Biochemist: A leucine on a target helix, next to the edge of a strand, stands out at this site. The target is glycine cleavage system protein H from Bacteroidota: MIYYTTSHEWIHFQTIEATIGITSFRLAGVKQIKGIEFVRVYGFKKRREVLANIQFDNSRFQVRMPVDGNIISINDVDLLVSQNLLLTRPESEGWLVKILVSQPCPRTGLIPLEEYNSIIPLDQKGFPR

The starting minibinder is: MPRYYIYFPRDDPPSAASPAIYRSAAKLQKAVEDIMKGSLSPDEVKARIRAELRRFNEELERQ

A model of the two together, with the target as the first chain:
């Protein structure tokens, strides 16, 4: 099950674990990622807490927890050794963290793909017109 | 660890970086290259690269 946020995080639930990353839409137009700063890695974070800052071009953007959870893994080695992994495969191999999901896990703010696609501009979805 | 950086030292000049940061990033790149060329297993390679990333971040904190 993959869900999205209006701040362009995705989350893939795999039983008691979940994988979190950012959408390709958020990275549209980005030429180069200069760095990734993970914030207070490993441990519990509340929904909406910053988990990472992505540095690109002359800009920076925050990635926030889609749900409460304990960060148990970061994709540090693959992101380091494959320089364009985040830009080219952000919704697959370019994941950022894995978490243990809190119990219970409210799904507040999570939307399915069809709803996510409806809130981003049509001309940026890549649909032919 | 309060912050943990993955830095991609391309040909771009870092806007806020110092020469010390460039030296630390170059050491990290060299270490990764040496680890990848060795005969370690995939799990050992991952553990070694992660250790080098930790060292890089400790150096950044001192700057």
């Amino acid at each position: 099950m993959i869900y999205y946020t209006t701040s362009h995080e995705w989350i893939h639930f795999q039983t008691i674990e979940a994988t979190i990353g950012i959408t390709s839409f958020r990275l549209a137009g980005v030429k180069q990622i200069k760095g990734i700063e993970f914030v207070r890695v490993y441990g519990f974070k509340k929904r909406r807490e910053v988990l990472a800052n992505i540095q690109f071009d002359n800009s920076r953007f925050q990635v926030r927890m889609p749900v409460d959870g304990n960060i148990i893994s970061i994709n540090d080695v693959d992101l380091l050794v494959s320089q364009n992994l985040l830009l080219t495969r952000p919704e697959s191999e370019g994941w950022l963290v894995k978490i243990l999901v809190s119990q219970p896990c409210p799904r507040t703010g999570l939307i399915p793909l069809e709803e996510y696609n409806s809130i981003i501009p049509l001309d940026q979805k890549g649909f032919p017109r | 660890m309060p912050r943990y950086y993955i830095y991609f030292p391309r040909d771009d000049p870092p806007s806020a970086a110092s020469p010390a940061i460039y030296r630390s990033a170059a050491k990290l790149q060299k270490a990764v290259e040496d680890i990848m060329k060795g005969s370690l297993s995939p799990d050992e390679v991952k553990a070694r690269i992660r250790a080098e990333l930790r060292r890089f971040n400790e150096e950044l904190e001192r700057q």

Structural biologist: That leucine is L80. The binder's strand pairs with target K34 to F38, while its helices lie against target D76, V77 and L80. Every structure and outcome here is predicted, not measured.

Biochemist: The first candidate is P2E+F8W. Binder P2 makes a backbone hydrogen bond to target R40, and F8 lies against target I33 to I36, L79 and L80.

Structural biologist: The modelled interaction gets stronger, and both swaps carry forward. E2 adds packing on R40, while W8 reaches target Q83 and hydrogen-bonds to the L80 backbone. The larger ring, with its NH donor, probably suits this patch, though either swap could be responsible.

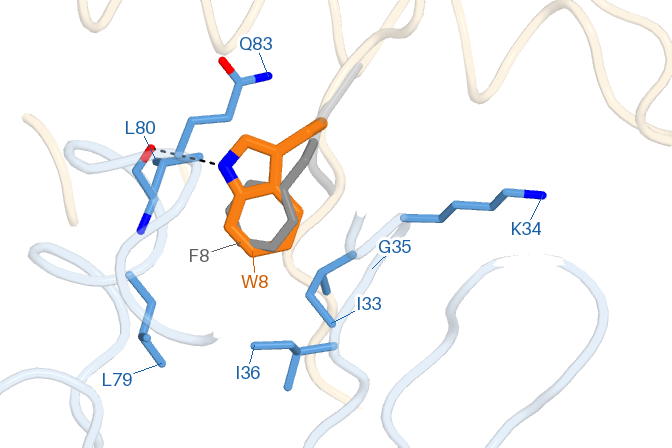
F8W beside target I33 to I36, L79, L80 and Q83, with the old side chain gray, the new orange and target residues blue. The close-ups each come from a single predicted structure, whose polar contacts are dashed; the text goes by what most predictions agree on, which may be fewer bonds.

Biochemist: What about E2S+Y7N? E2 rests on target R40, and Y7 on target G35.

Structural biologist: The pair is predicted to destabilize the complex. S2 keeps only the backbone bond and N7 merely grazes the target, so smaller side chains may cover too little surface.

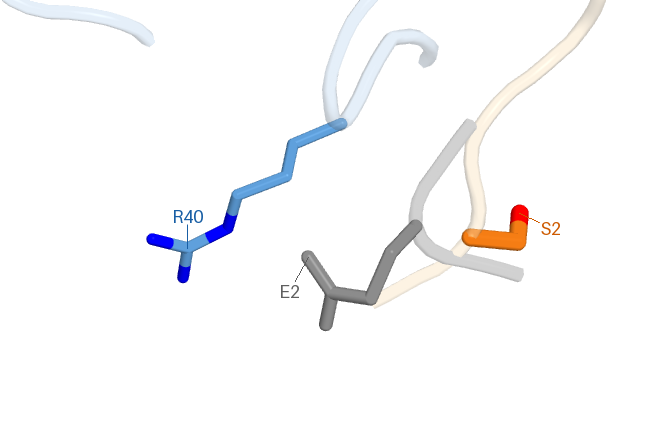
E2S beside target R40.

Biochemist: Next is Y5R+D12E+R54I. Y5 hydrogen-bonds to target E37; the other two have no steady partner.

Structural biologist: The modelled interaction is essentially unchanged, so P2E+F8W remains the best design so far. R5 forms a salt bridge with E37, perhaps just trading one polar contact for another. E12 brushes target K34, and I54 makes no lasting contact.

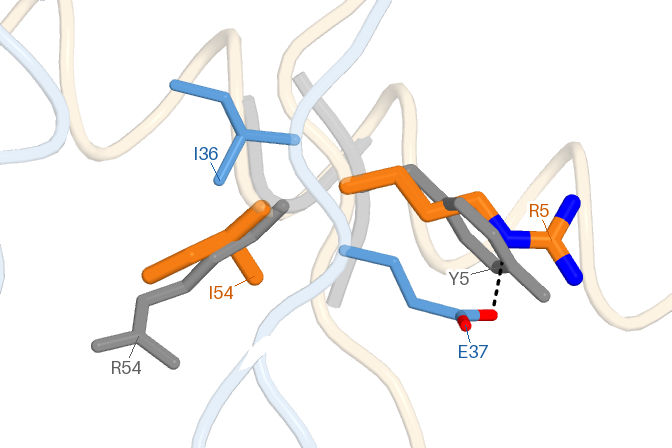
Y5R and R54I, with target I36 and E37.

Biochemist: And R3H+L53T? R3 forms a salt bridge with target E37, and L53 packs against target D76 and L80.

Structural biologist: Here the modelled interaction weakens. H3 offers only a hydrogen bond in place of the bridge, T53 hardly reaches L80, and W8 loses its backbone bond to target K34. Lost charge pairing and lost packing could both matter.

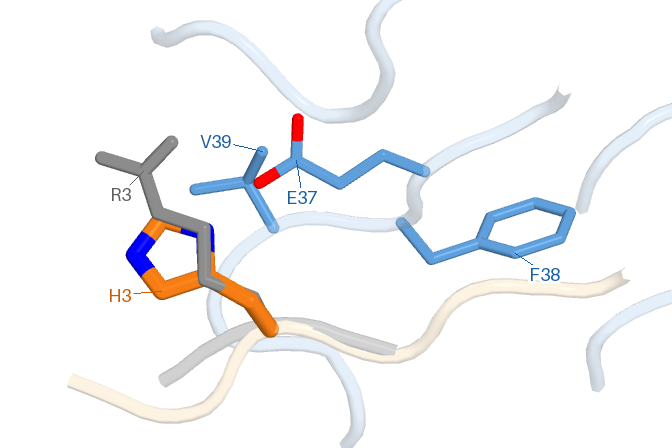
R3H beside target E37, F38 and V39.

Biochemist: E2K+R10Y changes the residues touching target R40 and Q32, respectively.

Structural biologist: It is predicted to destabilize the complex. Y10 keeps Q32 and gains a hydrogen bond to target Q83, but K2 stops packing on R40. Placing two positive charges together may outweigh the gain.

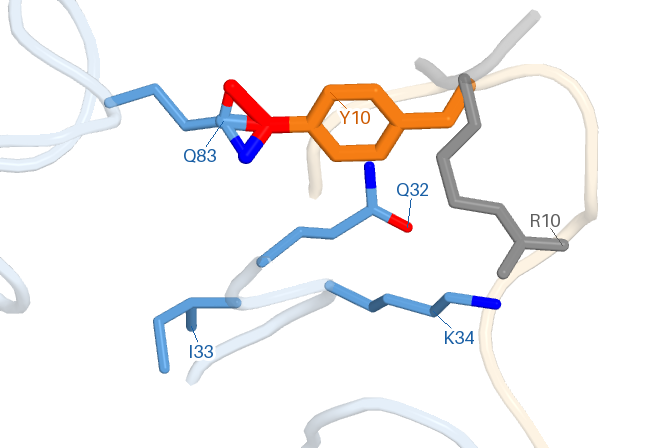
R10Y with target Q32, I33, K34 and Q83.

Biochemist: How does E2W+Y4K+L53T fare? Besides the contacts of E2 and L53, it involves Y4, which packs against target F38 and I74 and hydrogen-bonds to target D76.

Structural biologist: The modelled interaction gets far weaker. No reliable binding arrangement emerges, so new contacts are unknown. Losing the tyrosine's ring and hydroxyl is one plausible cause among three swaps.

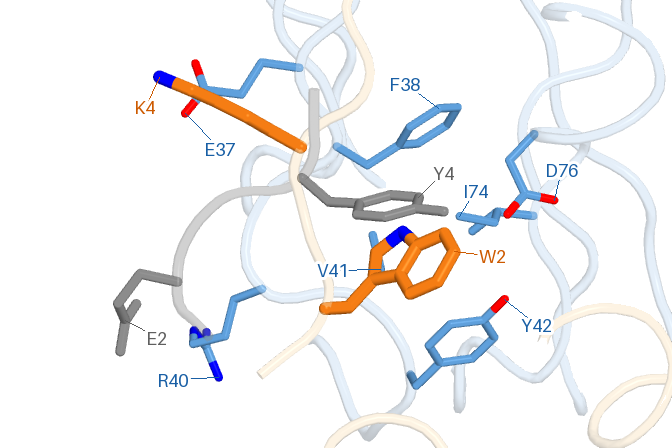
Y4K and E2W, with target E37, F38, R40, V41, Y42, I74 and D76.

Biochemist: Then I6Y+L53M. I6 sits against target F38, D76 and L80, sharing the last two with L53.

Structural biologist: These are predicted to destabilize the complex severely, leaving the binder's placement uncertain. Tyrosine may be too bulky for the space isoleucine fills, although methionine could contribute.

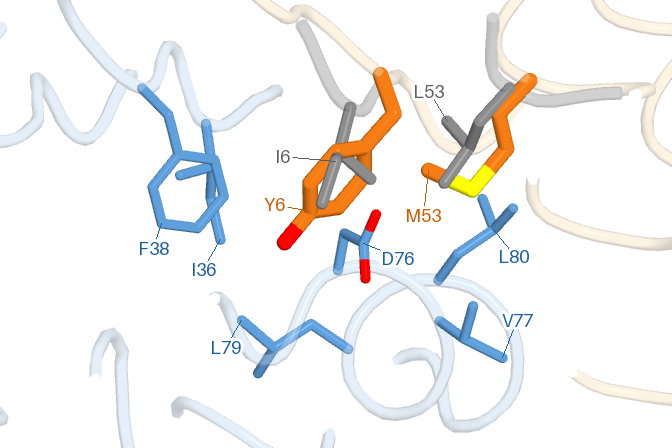
I6Y and L53M, with target I36, F38, D76, V77, L79 and L80.

Biochemist: What of R10E+V32I? Binder R10 touches target Q32, and binder V32 touches target L80.

Structural biologist: The modelled interaction gets weaker. E10 gives up Q32 and only skims target K34. I32 still meets L80, but binder L28 no longer does, suggesting that extra bulk shifts the helix.

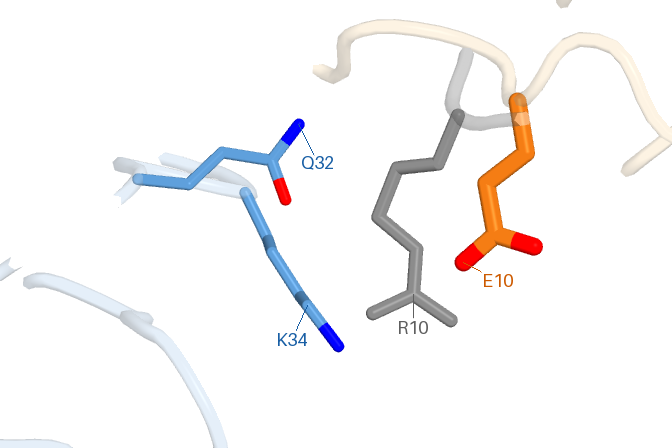
R10E with target Q32 and K34.

Biochemist: Consider K46A+R50K+L53E. K46 and R50 lean on target V77, R50 forms a salt bridge with target D76, and L53 meets D76 and L80.

Structural biologist: The set is predicted to destabilize the complex greatly, and the binder finds no convincing position. Glutamate would put a negative charge beside D76 and the greasy L80, a likely penalty, while alanine would offer V77 less surface.

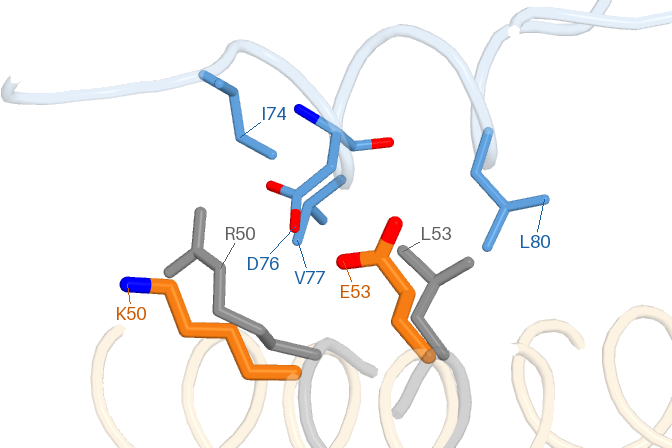
L53E and R50K laid onto the earlier design's pose, with target I74, D76, V77 and L80.

Biochemist: Now R10T+V32A+S39D. Again R10 is on target Q32 and V32 on target L80, while S39 has no regular contact.

Structural biologist: This combination is predicted to stabilize the complex, and joins P2E+F8W in the best design so far. T10 hydrogen-bonds to Q32 and packs on target K34, which binder D12 and P14 now also engage. A32 only brushes target V81, but binder Q29 bonds to the L80 backbone; D39 stays uninvolved. Smaller side chains may let the loop and helix settle closer, though no swap is isolated.

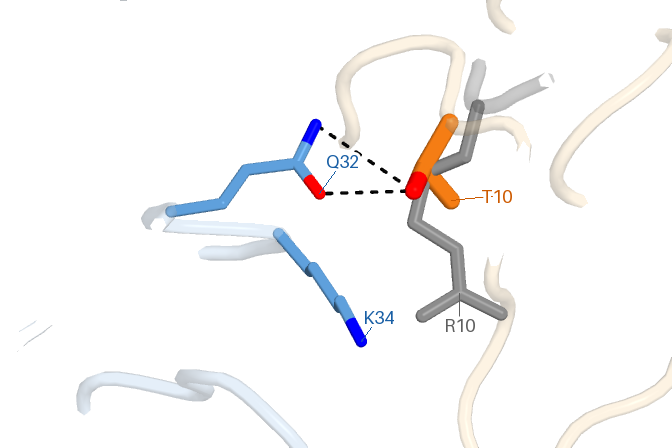
R10T with target Q32 and K34.

Biochemist: What happens with D12E+S24L? D12 now holds target K34 by a salt bridge and a backbone hydrogen bond; S24 has no steady target contact.

Structural biologist: The modelled interaction becomes much weaker. Neither new residue holds the target, P14 leaves K34, and Q29 loses its bond. Glutamate's extra length may disrupt the loop; when D12E appeared earlier, there was no such grip to lose.

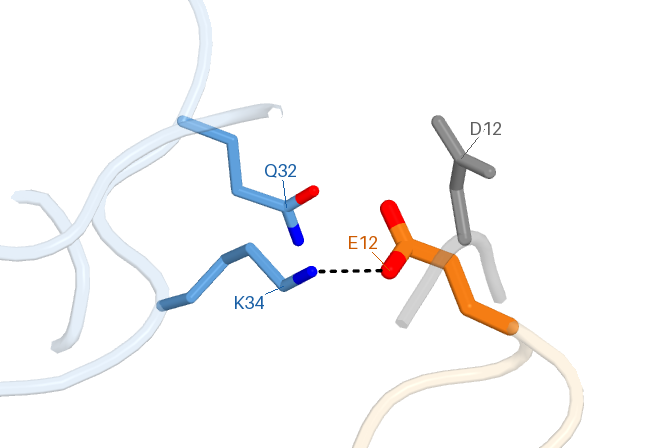
D12E with target Q32 and K34.

Biochemist: Next comes Y5R+P14H+R50N. Y5 packs on target E37, P14 on target K34 and Q55, and R50 on target V77 and its salt-bridge partner D76.

Structural biologist: Together they are predicted to destabilize the complex sharply. R5 still meets E37, but H14 disengages and N50 scarcely reaches D76 or V77. Losing both the bridge and proline's loop packing probably contributes.

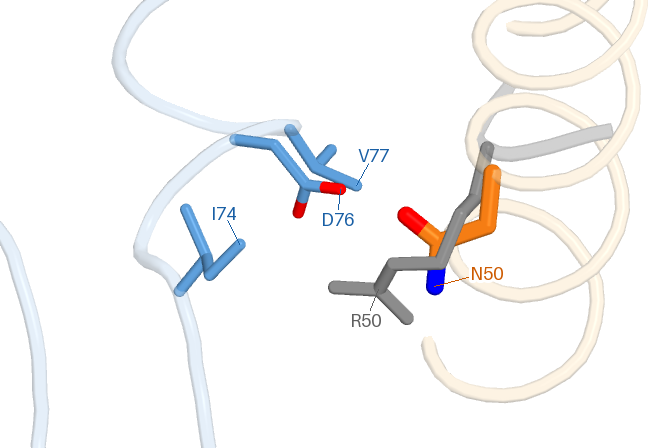
R50N with target I74, D76 and V77.

Biochemist: And E2A+L28V+K46R? E2 has its backbone bond to target R40, L28 touches target L80, and K46 touches target V77.

Structural biologist: A weaker modelled interaction results. All those contacts survive, and R46 even adds a salt bridge to target D78, so the contacts leave this outcome unexplained.

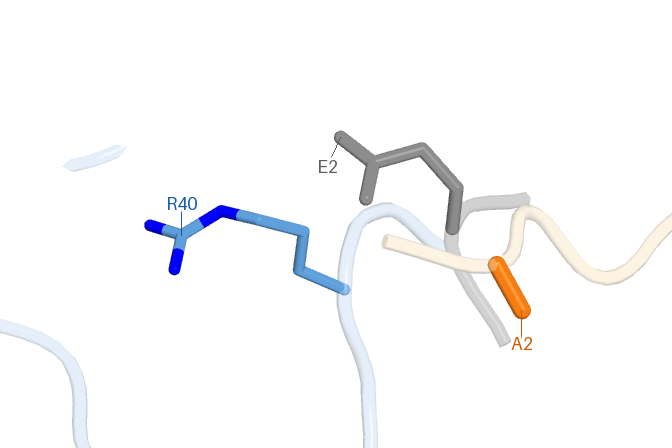
E2A beside target R40.

Biochemist: How about D12E+M36L? D12 grips target K34, and binder M36 rests on target V81.

Structural biologist: The modelled interaction weakens greatly. L36 keeps V81, but E12 and P14 lose K34, and T10 loses its bond to target Q32. The loop again lets go with a different accompanying swap, which points toward D12E.

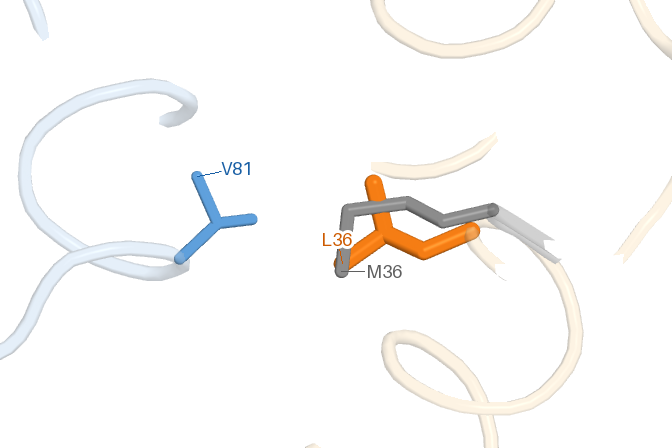
M36L beside target V81.

Biochemist: Y5R+S24L replaces the tyrosine on target E37 and the serine without a partner.

Structural biologist: It is predicted to destabilize the complex heavily, with no dependable placement to inspect. Both candidates containing S24L fare very poorly, so leucine might disturb the binder's own fold.

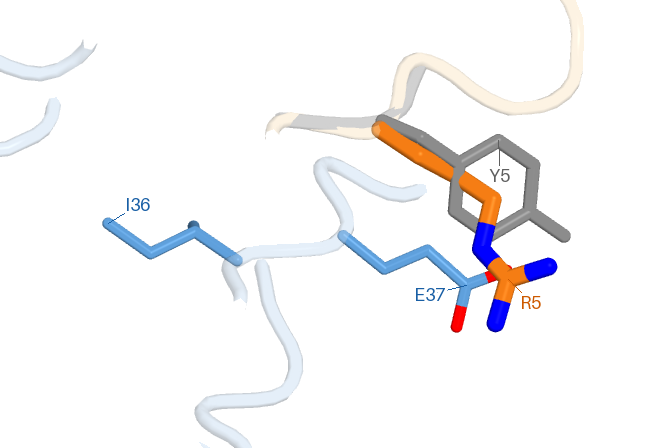
Y5R with target I36 and E37.

Biochemist: And Y5R+I21T? Y5 lies on target E37, while I21 has no steady target contact.

Structural biologist: The modelled interaction gets weaker. R5 forms a salt bridge with E37 and T21 stays uninvolved, but I6 loses target F38 and P14 loses target K34. The bridge apparently brings no net benefit, consistent with the earlier neutral candidate, though I21T may cause the decline.

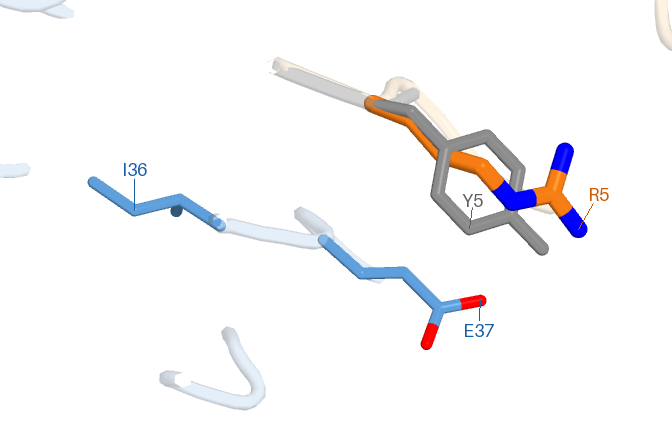
Y5R near target I36 and E37.

Biochemist: Which design comes out best overall?

Structural biologist: P2E+F8W+R10T+V32A+S39D, whose modelled interaction is far stronger than the starting design's and whose interface is confidently predicted: MERYYIYWPTDDPPSAASPAIYRSAAKLQKAAEDIMKGDLSPDEVKARIRAELRRFNEELERQ

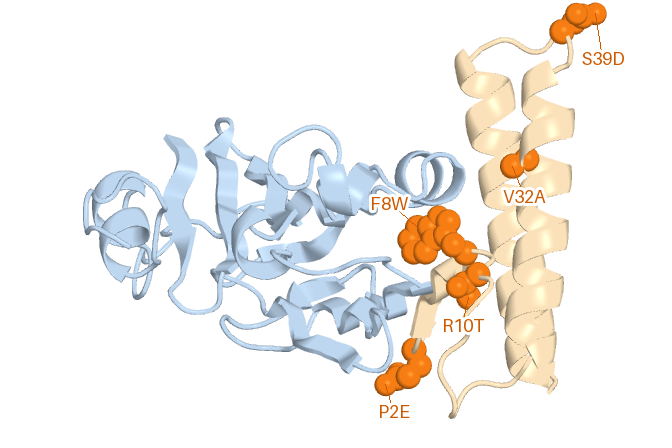
The final complex, with the target pale blue, the binder pale orange and side chains differing from the start as orange spheres.

Biochemist: What does this target want from a binder?

Structural biologist: The predictions favor a strand paired with the target's edge, carrying aromatic Y4 against target F38 and I74, compact I6 against F38 and L80, and large W8 by L79 and L80. They favor the binder's positive R3 and R50 opposite target E37 and D76, and negative E2 near target R40. Short T10 and D12, with P14, suit the approach to target K34. On the binder's helices, they favor leucines at 28 and 53 and a small residue at 32.

Because swaps come in groups, the cautions are inferences. The predictions argue against bulk at binder positions 6 and 24, lysine at 4, polar side chains at 53, and lengthening D12 once it holds K34. An added salt bridge does not guarantee a stronger modelled interaction.